The target is a DUF4258 domain-containing protein from Thermoproteaceae.

Target sequence: MCELTFHAEQRLRLRIYELKSSGVCIDDFEQEIIKAIEHACNGEYVNARNNQRILCMPINKCSNVMVIIIYTPIKYNGKKIKIITVIPTTKDKTIKRYCNYYKS

Starting antibody Fv, with heavy (H:) and light (L:) chains each numbered sequentially: VH: QVQLQQPGAELVKPGASVKMSCKASGYTFTEYYITWVKQRPGQGLEWIGDIYPEDGDTNYNEKFKSKATLTVDTSSSTAYMQLRSLTSEDSAVYYCARIAIGFFRPGDHDAYWGQGTSVTVSS VL: DIVLTQSPVSLAVSLGQRATISCRASESLYLLFFDDLYWYQQKPGQAPKLLIYRASKLASGIPARFSGSGSRTDFTLTIHPVEADDVATYYCQQGIGLPWTFGGGTKLEIK

Predicted complex (target, then binder):
């Protein structure tokens, strides 16, 4: 698994906690979020801006949650992709902002 | 080698403001949160908030949102906390800390604390 | 806010014996892979010092006579054997939800 920033790690846990507290089902989030991070680490994306790529993956189980991963591609020998943020969200505005606008 | 340097004491008058510093050294300042904690004499610890120096992103304990403002100066590797409208309730030791407990980072589980700034609010 | 209740408020333990400190959370601290429960030691006039992270993991440089156990809402810090250097106040802290909160503290003294 490629590197996440400390900010990305802390925000991910806080966001999942907030989703759970609001009544969103978080069963199997461990597996689904790890899968999404691995897809981003393999260079998958649905959108790009500046020098960052954006991957959006829906959680397949109990909720209408989109996992949004923003990362920088690292182009040197032996360097891994760097995950800048991971956003699990149910907010339509956020999903539309990152996920639905760009098909290339 | 990681160090957080805080001034030892501040004596201030009620109603005034104070801005205290936390100068970081021995690590890349922009990559770690700076956390601020209050401790009144003989009492427990209260989390005030934190700041991520790379982008200035902050989290505040709601109890302190109207009292404290967290900022950073990345060119000097220094975090600041300003307390406003001081009362006797604000007399306490204020710590800054770099608490780095990663989720995927097995080697980055540490916490470094400043020695604290003792704020005394007196008439 | 998540409330952490420590017990006892204070205890006195003979050198070489076992000290046991409890921390109970008002909701589960488990999320994904671990419990976000931390233990600190604070001596008078000093900053807190991290002892245990993720309920049971020793922080760097901390002696093995400190150990943490428990999960979800019930956590324990154990000191065995107790040494004179262990006279301090001990705090638990949760990191699962904002604001981060601390327990009220447990003062350890030598009997």

All structures and binding outcomes here are computed predictions, and none has been measured.

## Mutant 1: L:L31E/L:F33V

The L:L31E/L:F33V variant's affinity is estimated to be far lower than that of the starting design, which remains the running best. In CDR-L1, L:Leu31 packs against the target's Arg13, Ile16 and Tyr17, with a backbone hydrogen bond to Arg13, while L:Phe33 covers Glu30 and Ile34. The mutant cannot be placed reliably on the target. A charge at one position and a smaller side chain at the other probably spoil this hydrophobic packing.

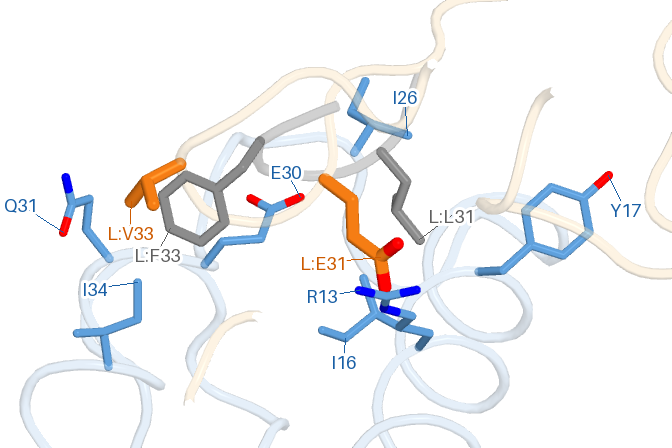
L:L31E/L:F33V near the target's Arg13, Ile16, Tyr17, Glu30 and Ile34, with old side chains gray, new ones orange and target residues blue. Each close-up shows one of several predicted models, with close polar atoms joined by dashes; a bond that most other predictions lack is treated as absent in the text.

## Mutant 2: H:Y33L/H:I99L

For the H:Y33L/H:I99L variant, predicted affinity declines. H:Tyr33 in CDR-H1 lies against the target's Phe6, His7 and Gln10 and hydrogen-bonds to His7, whereas leucine keeps only the Gln10 contact. H:Ile99 in CDR-H3 grazes Phe6, and its replacement makes no lasting contact. H:Tyr32 and H:Ile101 move onto Phe6, and H:Glu31 gains a salt bridge to the target's Lys82, but these apparently fail to compensate. Losing a polar partner for His7 may be part of the cost.

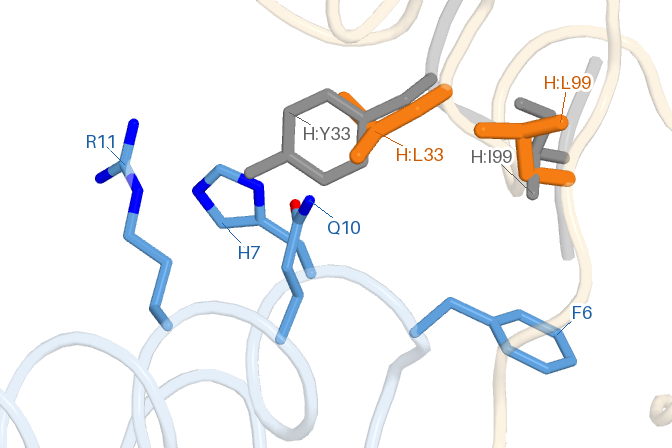
H:Y33L/H:I99L beside the target's Phe6, His7 and Gln10.

## Mutant 3: H:N59Y/L:L32K

The H:N59Y/L:L32K variant, set against the running best, is predicted to be a much weaker binder. H:Asn59 in CDR-H2 only brushes the target's Arg11, while L:Leu32 packs against Ile16 and Glu30. No dependable complex emerges. Lysine might seem a match for Glu30, but it would also bring charge against Ile16, and the bulky tyrosine could contribute too.

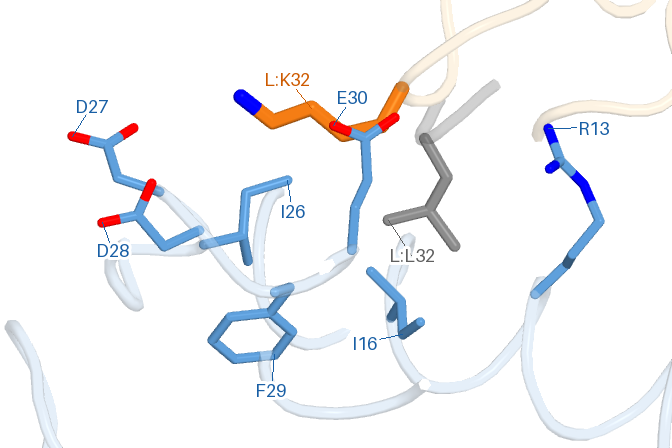
L:L32K, laid onto the running best's pose, near the target's Ile16, Phe29 and Glu30.

## Mutant 4: H:N59H/L:E27L

What H:N59H/L:E27L does to predicted binding is weaken it sharply. L:Glu27 in CDR-L1 both hydrogen-bonds to the target's Tyr17 and packs against it, and leucine has no side-chain group to form that bond. The mutant's position is uncertain. Since H:Asn59 has changed again, its slight contact with Arg11 could also matter more than it appears to.

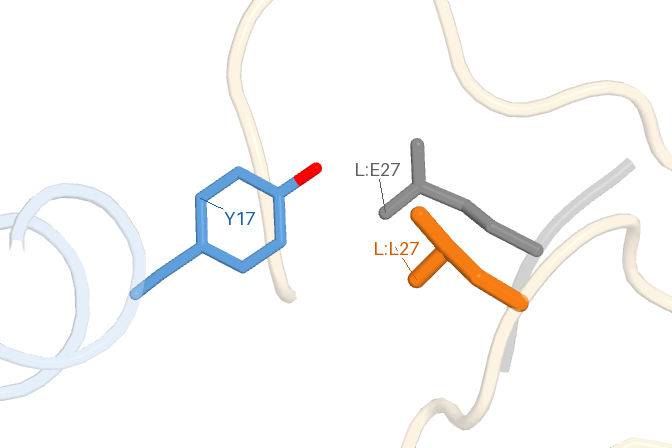
L:E27L beside the target's Tyr17.

## Mutant 5: H:G102Q/H:F103N

With H:G102Q/H:F103N in place, binding is expected to be far weaker than for the running best. In CDR-H3, H:Gly102 lightly touches the target's Phe6 and Glu9, and H:Phe103 bonds to Glu9 through its backbone. The mutant has no convincing binding mode. Asparagine could make the same backbone bond, so losing the glycine's flexibility or the neighboring ring may instead alter the loop's shape.

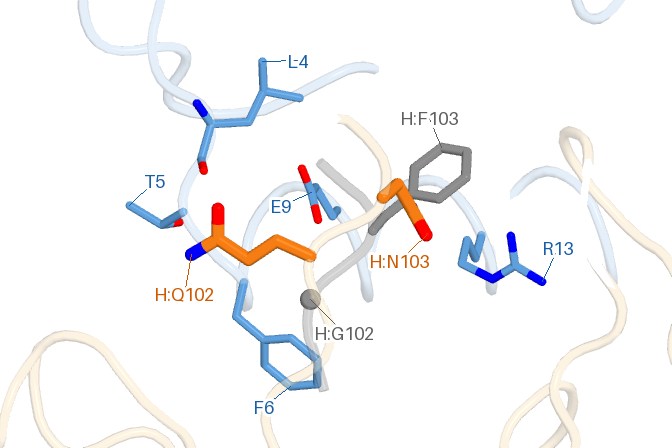
H:G102Q/H:F103N near the target's Phe6, Glu9 and Arg13.

## Mutant 6: H:F104V/L:L31Y

Let's talk about H:F104V/L:L31Y. It badly hurts predicted binding. H:Phe104 in CDR-H3 sits among the target's Met1, Leu4, Glu9 and Ile37, with its backbone bonded to Glu9. Valine is probably too short to span that site, while tyrosine may crowd the space L:Leu31 occupies against Arg13, Ile16 and Tyr17. With no trustworthy model of the complex, both remain inferences.

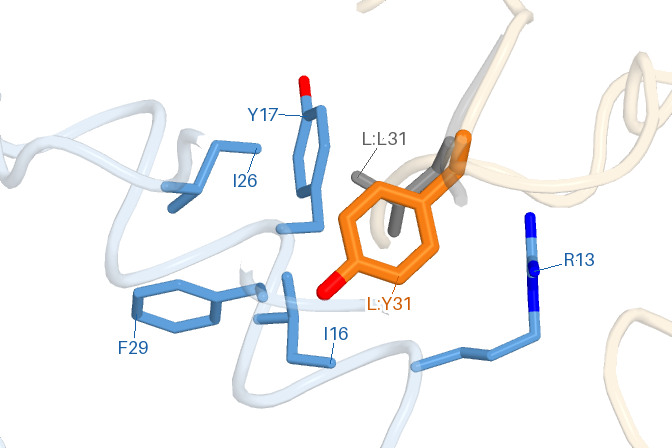
L:L31Y, laid onto the running best's pose, among the target's Arg13, Ile16 and Tyr17.

## Mutant 7: L:Y30H/L:L98I

The L:Y30H/L:L98I variant's affinity is estimated to be lower than that of the running best. Histidine in CDR-L1 skims the target's Lys20 and Glu30 just as tyrosine does, and isoleucine in CDR-L3 still packs against Leu14. The losses lie elsewhere, in the hydrogen bonds from H:Tyr33 to His7 and from the L:Leu31 backbone to Arg13. The antibody may sit slightly differently, though the local contacts do not show why.

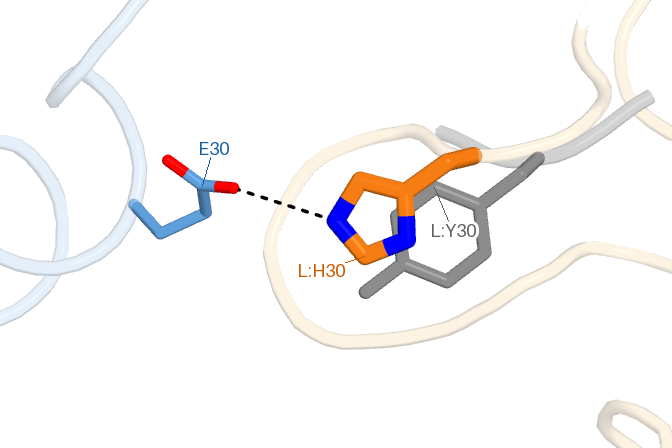
L:Y30H beside the target's Glu30.

## Mutant 8: H:I101P/L:D36P

For the H:I101P/L:D36P variant, predicted affinity drops steeply. H:Ile101 in CDR-H3 has only a glancing contact with the target's Phe6, but L:Asp36 in CDR-L1 forms a salt bridge with Arg13. Proline cannot supply that charge, and it restricts the backbone of both loops. Either effect could explain why the mutant finds no settled position.

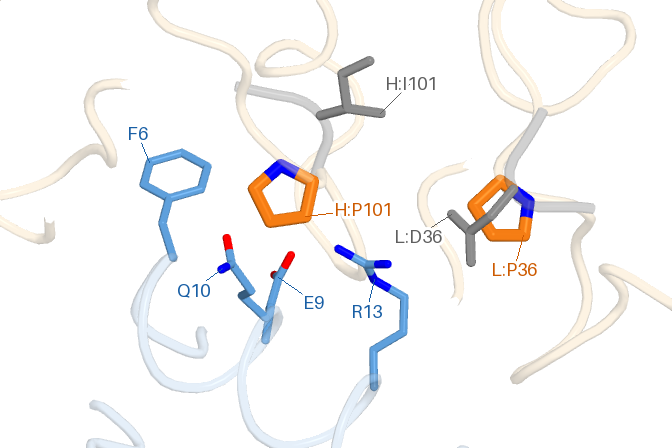
H:I101P/L:D36P near the target's Phe6 and Arg13.

## Mutant 9: H:Y52A/L:G97L

The H:Y52A/L:G97L variant is modelled as a far weaker binder than the running best. H:Tyr52 in CDR-H2 packs against the target's His7, and L:Gly97 in CDR-L3 just reaches Tyr17. The mutant does not dock convincingly. Alanine likely leaves His7 less covered, while leucine adds bulk where there may be little room.

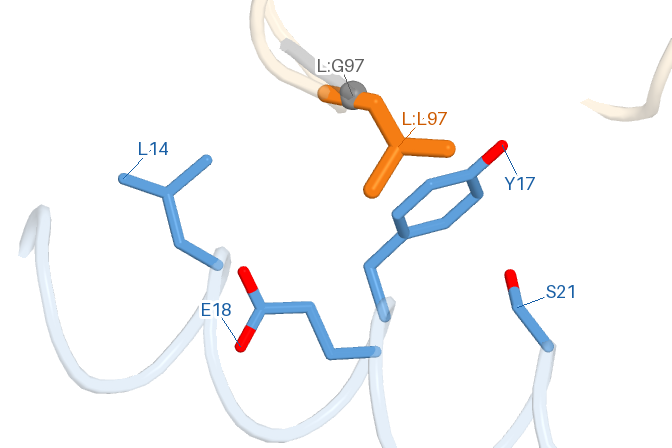
L:G97L, laid onto the running best's pose, near the target's Leu14 and Tyr17.

## Mutant 10: H:I101R/L:F33Y

What H:I101R/L:F33Y does to computed binding is weaken it greatly. Arginine puts a long, charged side chain where H:Ile101 grazes the target's Phe6. Tyrosine adds a hydroxyl to the ring that lies against Glu30 and Ile34, where it may be awkward to bury. The complex is too uncertain to show either residue's new contacts.

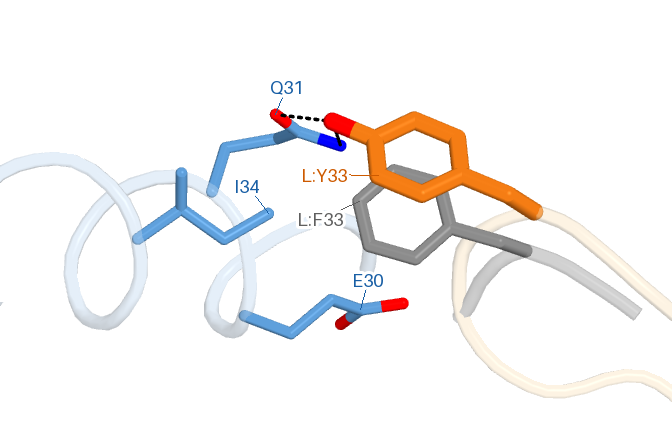
L:F33Y beside the target's Glu30 and Ile34.

## Mutant 11: H:F103K/H:F104Y

With H:F103K/H:F104Y in place, predicted binding is much weaker than for the running best. Both phenylalanines bond to the target's Glu9 through their backbones, and the mutant yields no reliable arrangement. Lysine removes a ring that may support the loop, while tyrosine brings a hydroxyl toward the nonpolar Met1, Leu4 and Ile37.

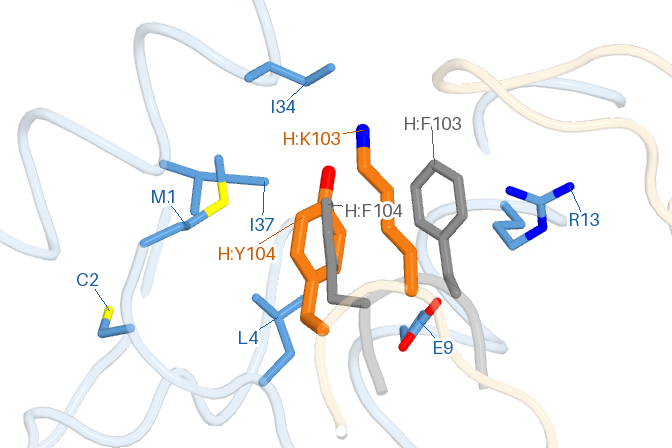
H:F103K/H:F104Y near the target's Met1, Leu4, Glu9 and Ile37.

## Mutant 12: H:D57E/L:W100L

Let's talk about H:D57E/L:W100L. It hurts binding in the prediction. H:Asp57 in CDR-H2 hydrogen-bonds to the target's His7 and forms a salt bridge with Arg11, while L:Trp100 in CDR-L3 only brushes Gln10. Glutamate keeps the charge, but its extra length may misplace it. The mutant's placement is doubtful, so this is tentative, and the starting design is still the running best.

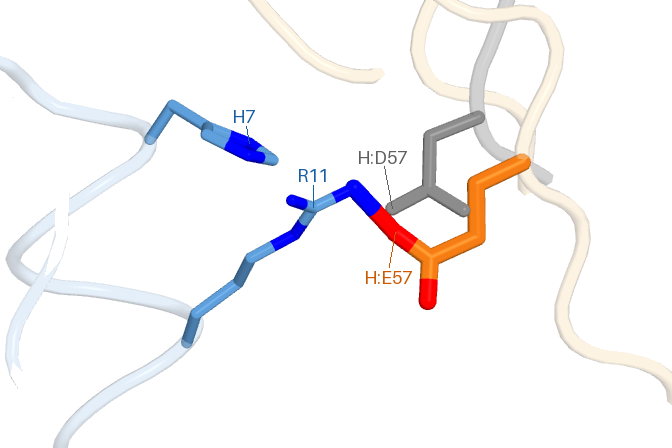
H:D57E beside the target's His7 and Arg11.

## Mutant 13: H:R105H/H:H109Q

The H:R105H/H:H109Q variant's affinity is estimated to be higher than that of the running best, and both CDR-H3 substitutions are carried forward. H:Arg105 forms a salt bridge with the target's Glu3. Histidine instead hydrogen-bonds to the Leu4 backbone and packs against Thr5 and Phe6. Neither residue at H:109 makes a persistent contact.

Elsewhere, H:Tyr32 settles onto Phe6, H:Asp57 packs against His7, and H:Tyr33 switches its hydrogen bond from His7 to Gln10. L:Glu27 loses its packing against Tyr17. A closer fit around Leu4 and Phe6 plausibly outweighs the lost salt bridge, though neither substitution can be credited alone.

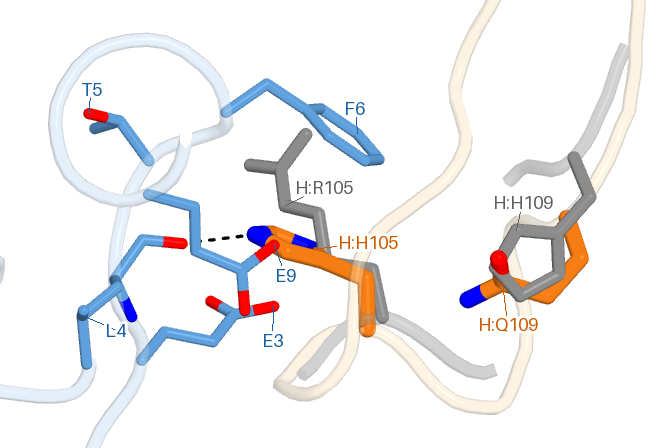
H:R105H/H:H109Q near the target's Glu3, Leu4, Thr5 and Phe6.

## Mutant 14: H:H105R/L:W100V

For the H:H105R/L:W100V variant, predicted affinity holds steady, and the running best is kept. The restored arginine retains the bond to the target's Leu4 backbone and the packing on Phe6, giving up Thr5. Valine loses the contact that L:Trp100 now makes with Gln10. Unless the two effects cancel, neither the histidine nor the tryptophan is essential. H:Gln109 is still present and might help position the loop.

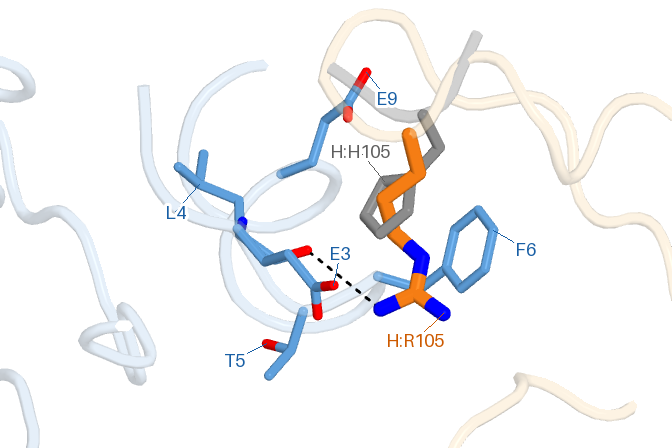
H:H105R near the target's Leu4, Thr5 and Phe6.

## Mutant 15: H:Y33D/H:F103Y

The H:Y33D/H:F103Y variant is predicted to be a stronger binder than the running best, and both substitutions are kept. H:Tyr33 packs against the target's His7 and Gln10 and hydrogen-bonds to Gln10, whereas aspartate both packs against and hydrogen-bonds to His7. H:Tyr103 preserves the backbone bond to Glu9, and H:Gln109 now reaches Phe6. H:Asp57 lets go of His7, and L:Phe33 loses a backbone bond to Glu30.

Taken with the leucine in mutant 2, this suggests that hydrogen bonding matters more than a ring at H:33, although the gain could also come from H:Tyr103.

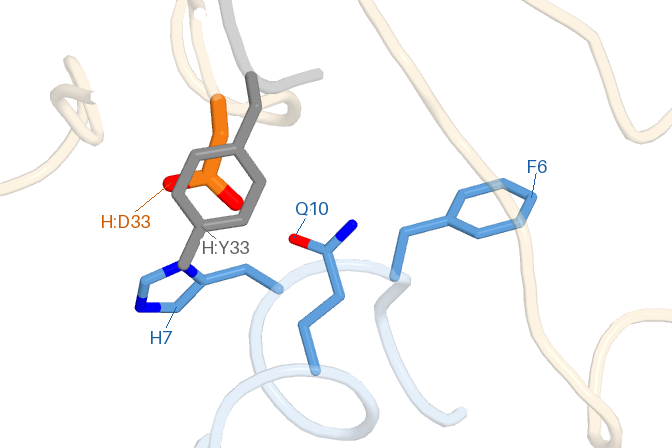
H:Y33D beside the target's Phe6, His7 and Gln10.

## The final design and what the predictions favor

The best design overall carries H:Y33D/H:F103Y/H:R105H/H:H109Q with an unchanged light chain. It is predicted to bind far better than the starting design, with a confidently modelled interface.

Final sequences: VH: QVQLQQPGAELVKPGASVKMSCKASGYTFTEYDITWVKQRPGQGLEWIGDIYPEDGDTNYNEKFKSKATLTVDTSSSTAYMQLRSLTSEDSAVYYCARIAIGYFHPGDQDAYWGQGTSVTVSS VL: DIVLTQSPVSLAVSLGQRATISCRASESLYLLFFDDLYWYQQKPGQAPKLLIYRASKLASGIPARFSGSGSRTDFTLTIHPVEADDVATYYCQQGIGLPWTFGGGTKLEIK

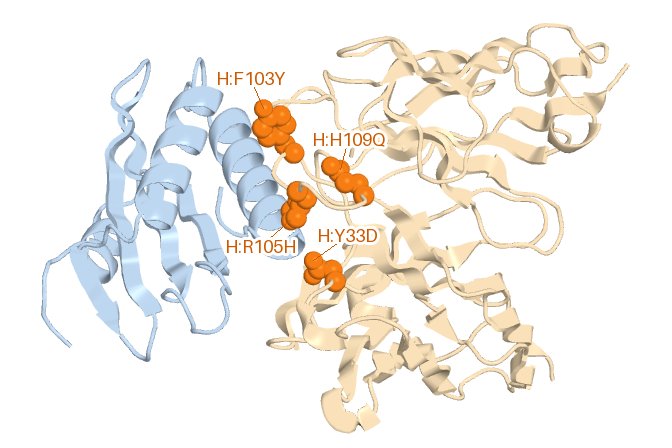
The whole final complex, with the target pale blue, the binder pale orange and side chains that differ from the start as orange spheres.

Since substitutions came in pairs, each positional preference is an inference. On the heavy chain, the predictions favor phenylalanine at H:104 for the target's Met1, Leu4, Ile34 and Ile37, and an aromatic residue at H:103, with both backbones bonded to Glu9. The target's Phe6 is best surrounded, here by H:Tyr32, H:Ala100, H:His105 and H:Gln109. Histidine or arginine at H:105 can bond to the Leu4 backbone. His7 suits a hydrogen-bonding partner such as H:Asp33 alongside the ring of H:Tyr52, and Arg11 suits the short acid H:Asp57.

On the light chain, the predictions favor leucines at L:31 and L:32 against the target's Ile16 and its neighbors, phenylalanine at L:33 against Ile34, and L:Leu98 against Leu14. Arg13 takes a salt bridge from L:Asp36 and packing from L:Phe34, while Tyr17 takes a hydrogen bond from L:Glu27 and packing from L:Ile96.

The models argue against adding charges or hydroxyls at L:31 to L:33, shrinking or hydroxylating H:Phe104, replacing H:Asn59, enlarging H:Gly102 or L:Gly97, and putting proline into the contact loops.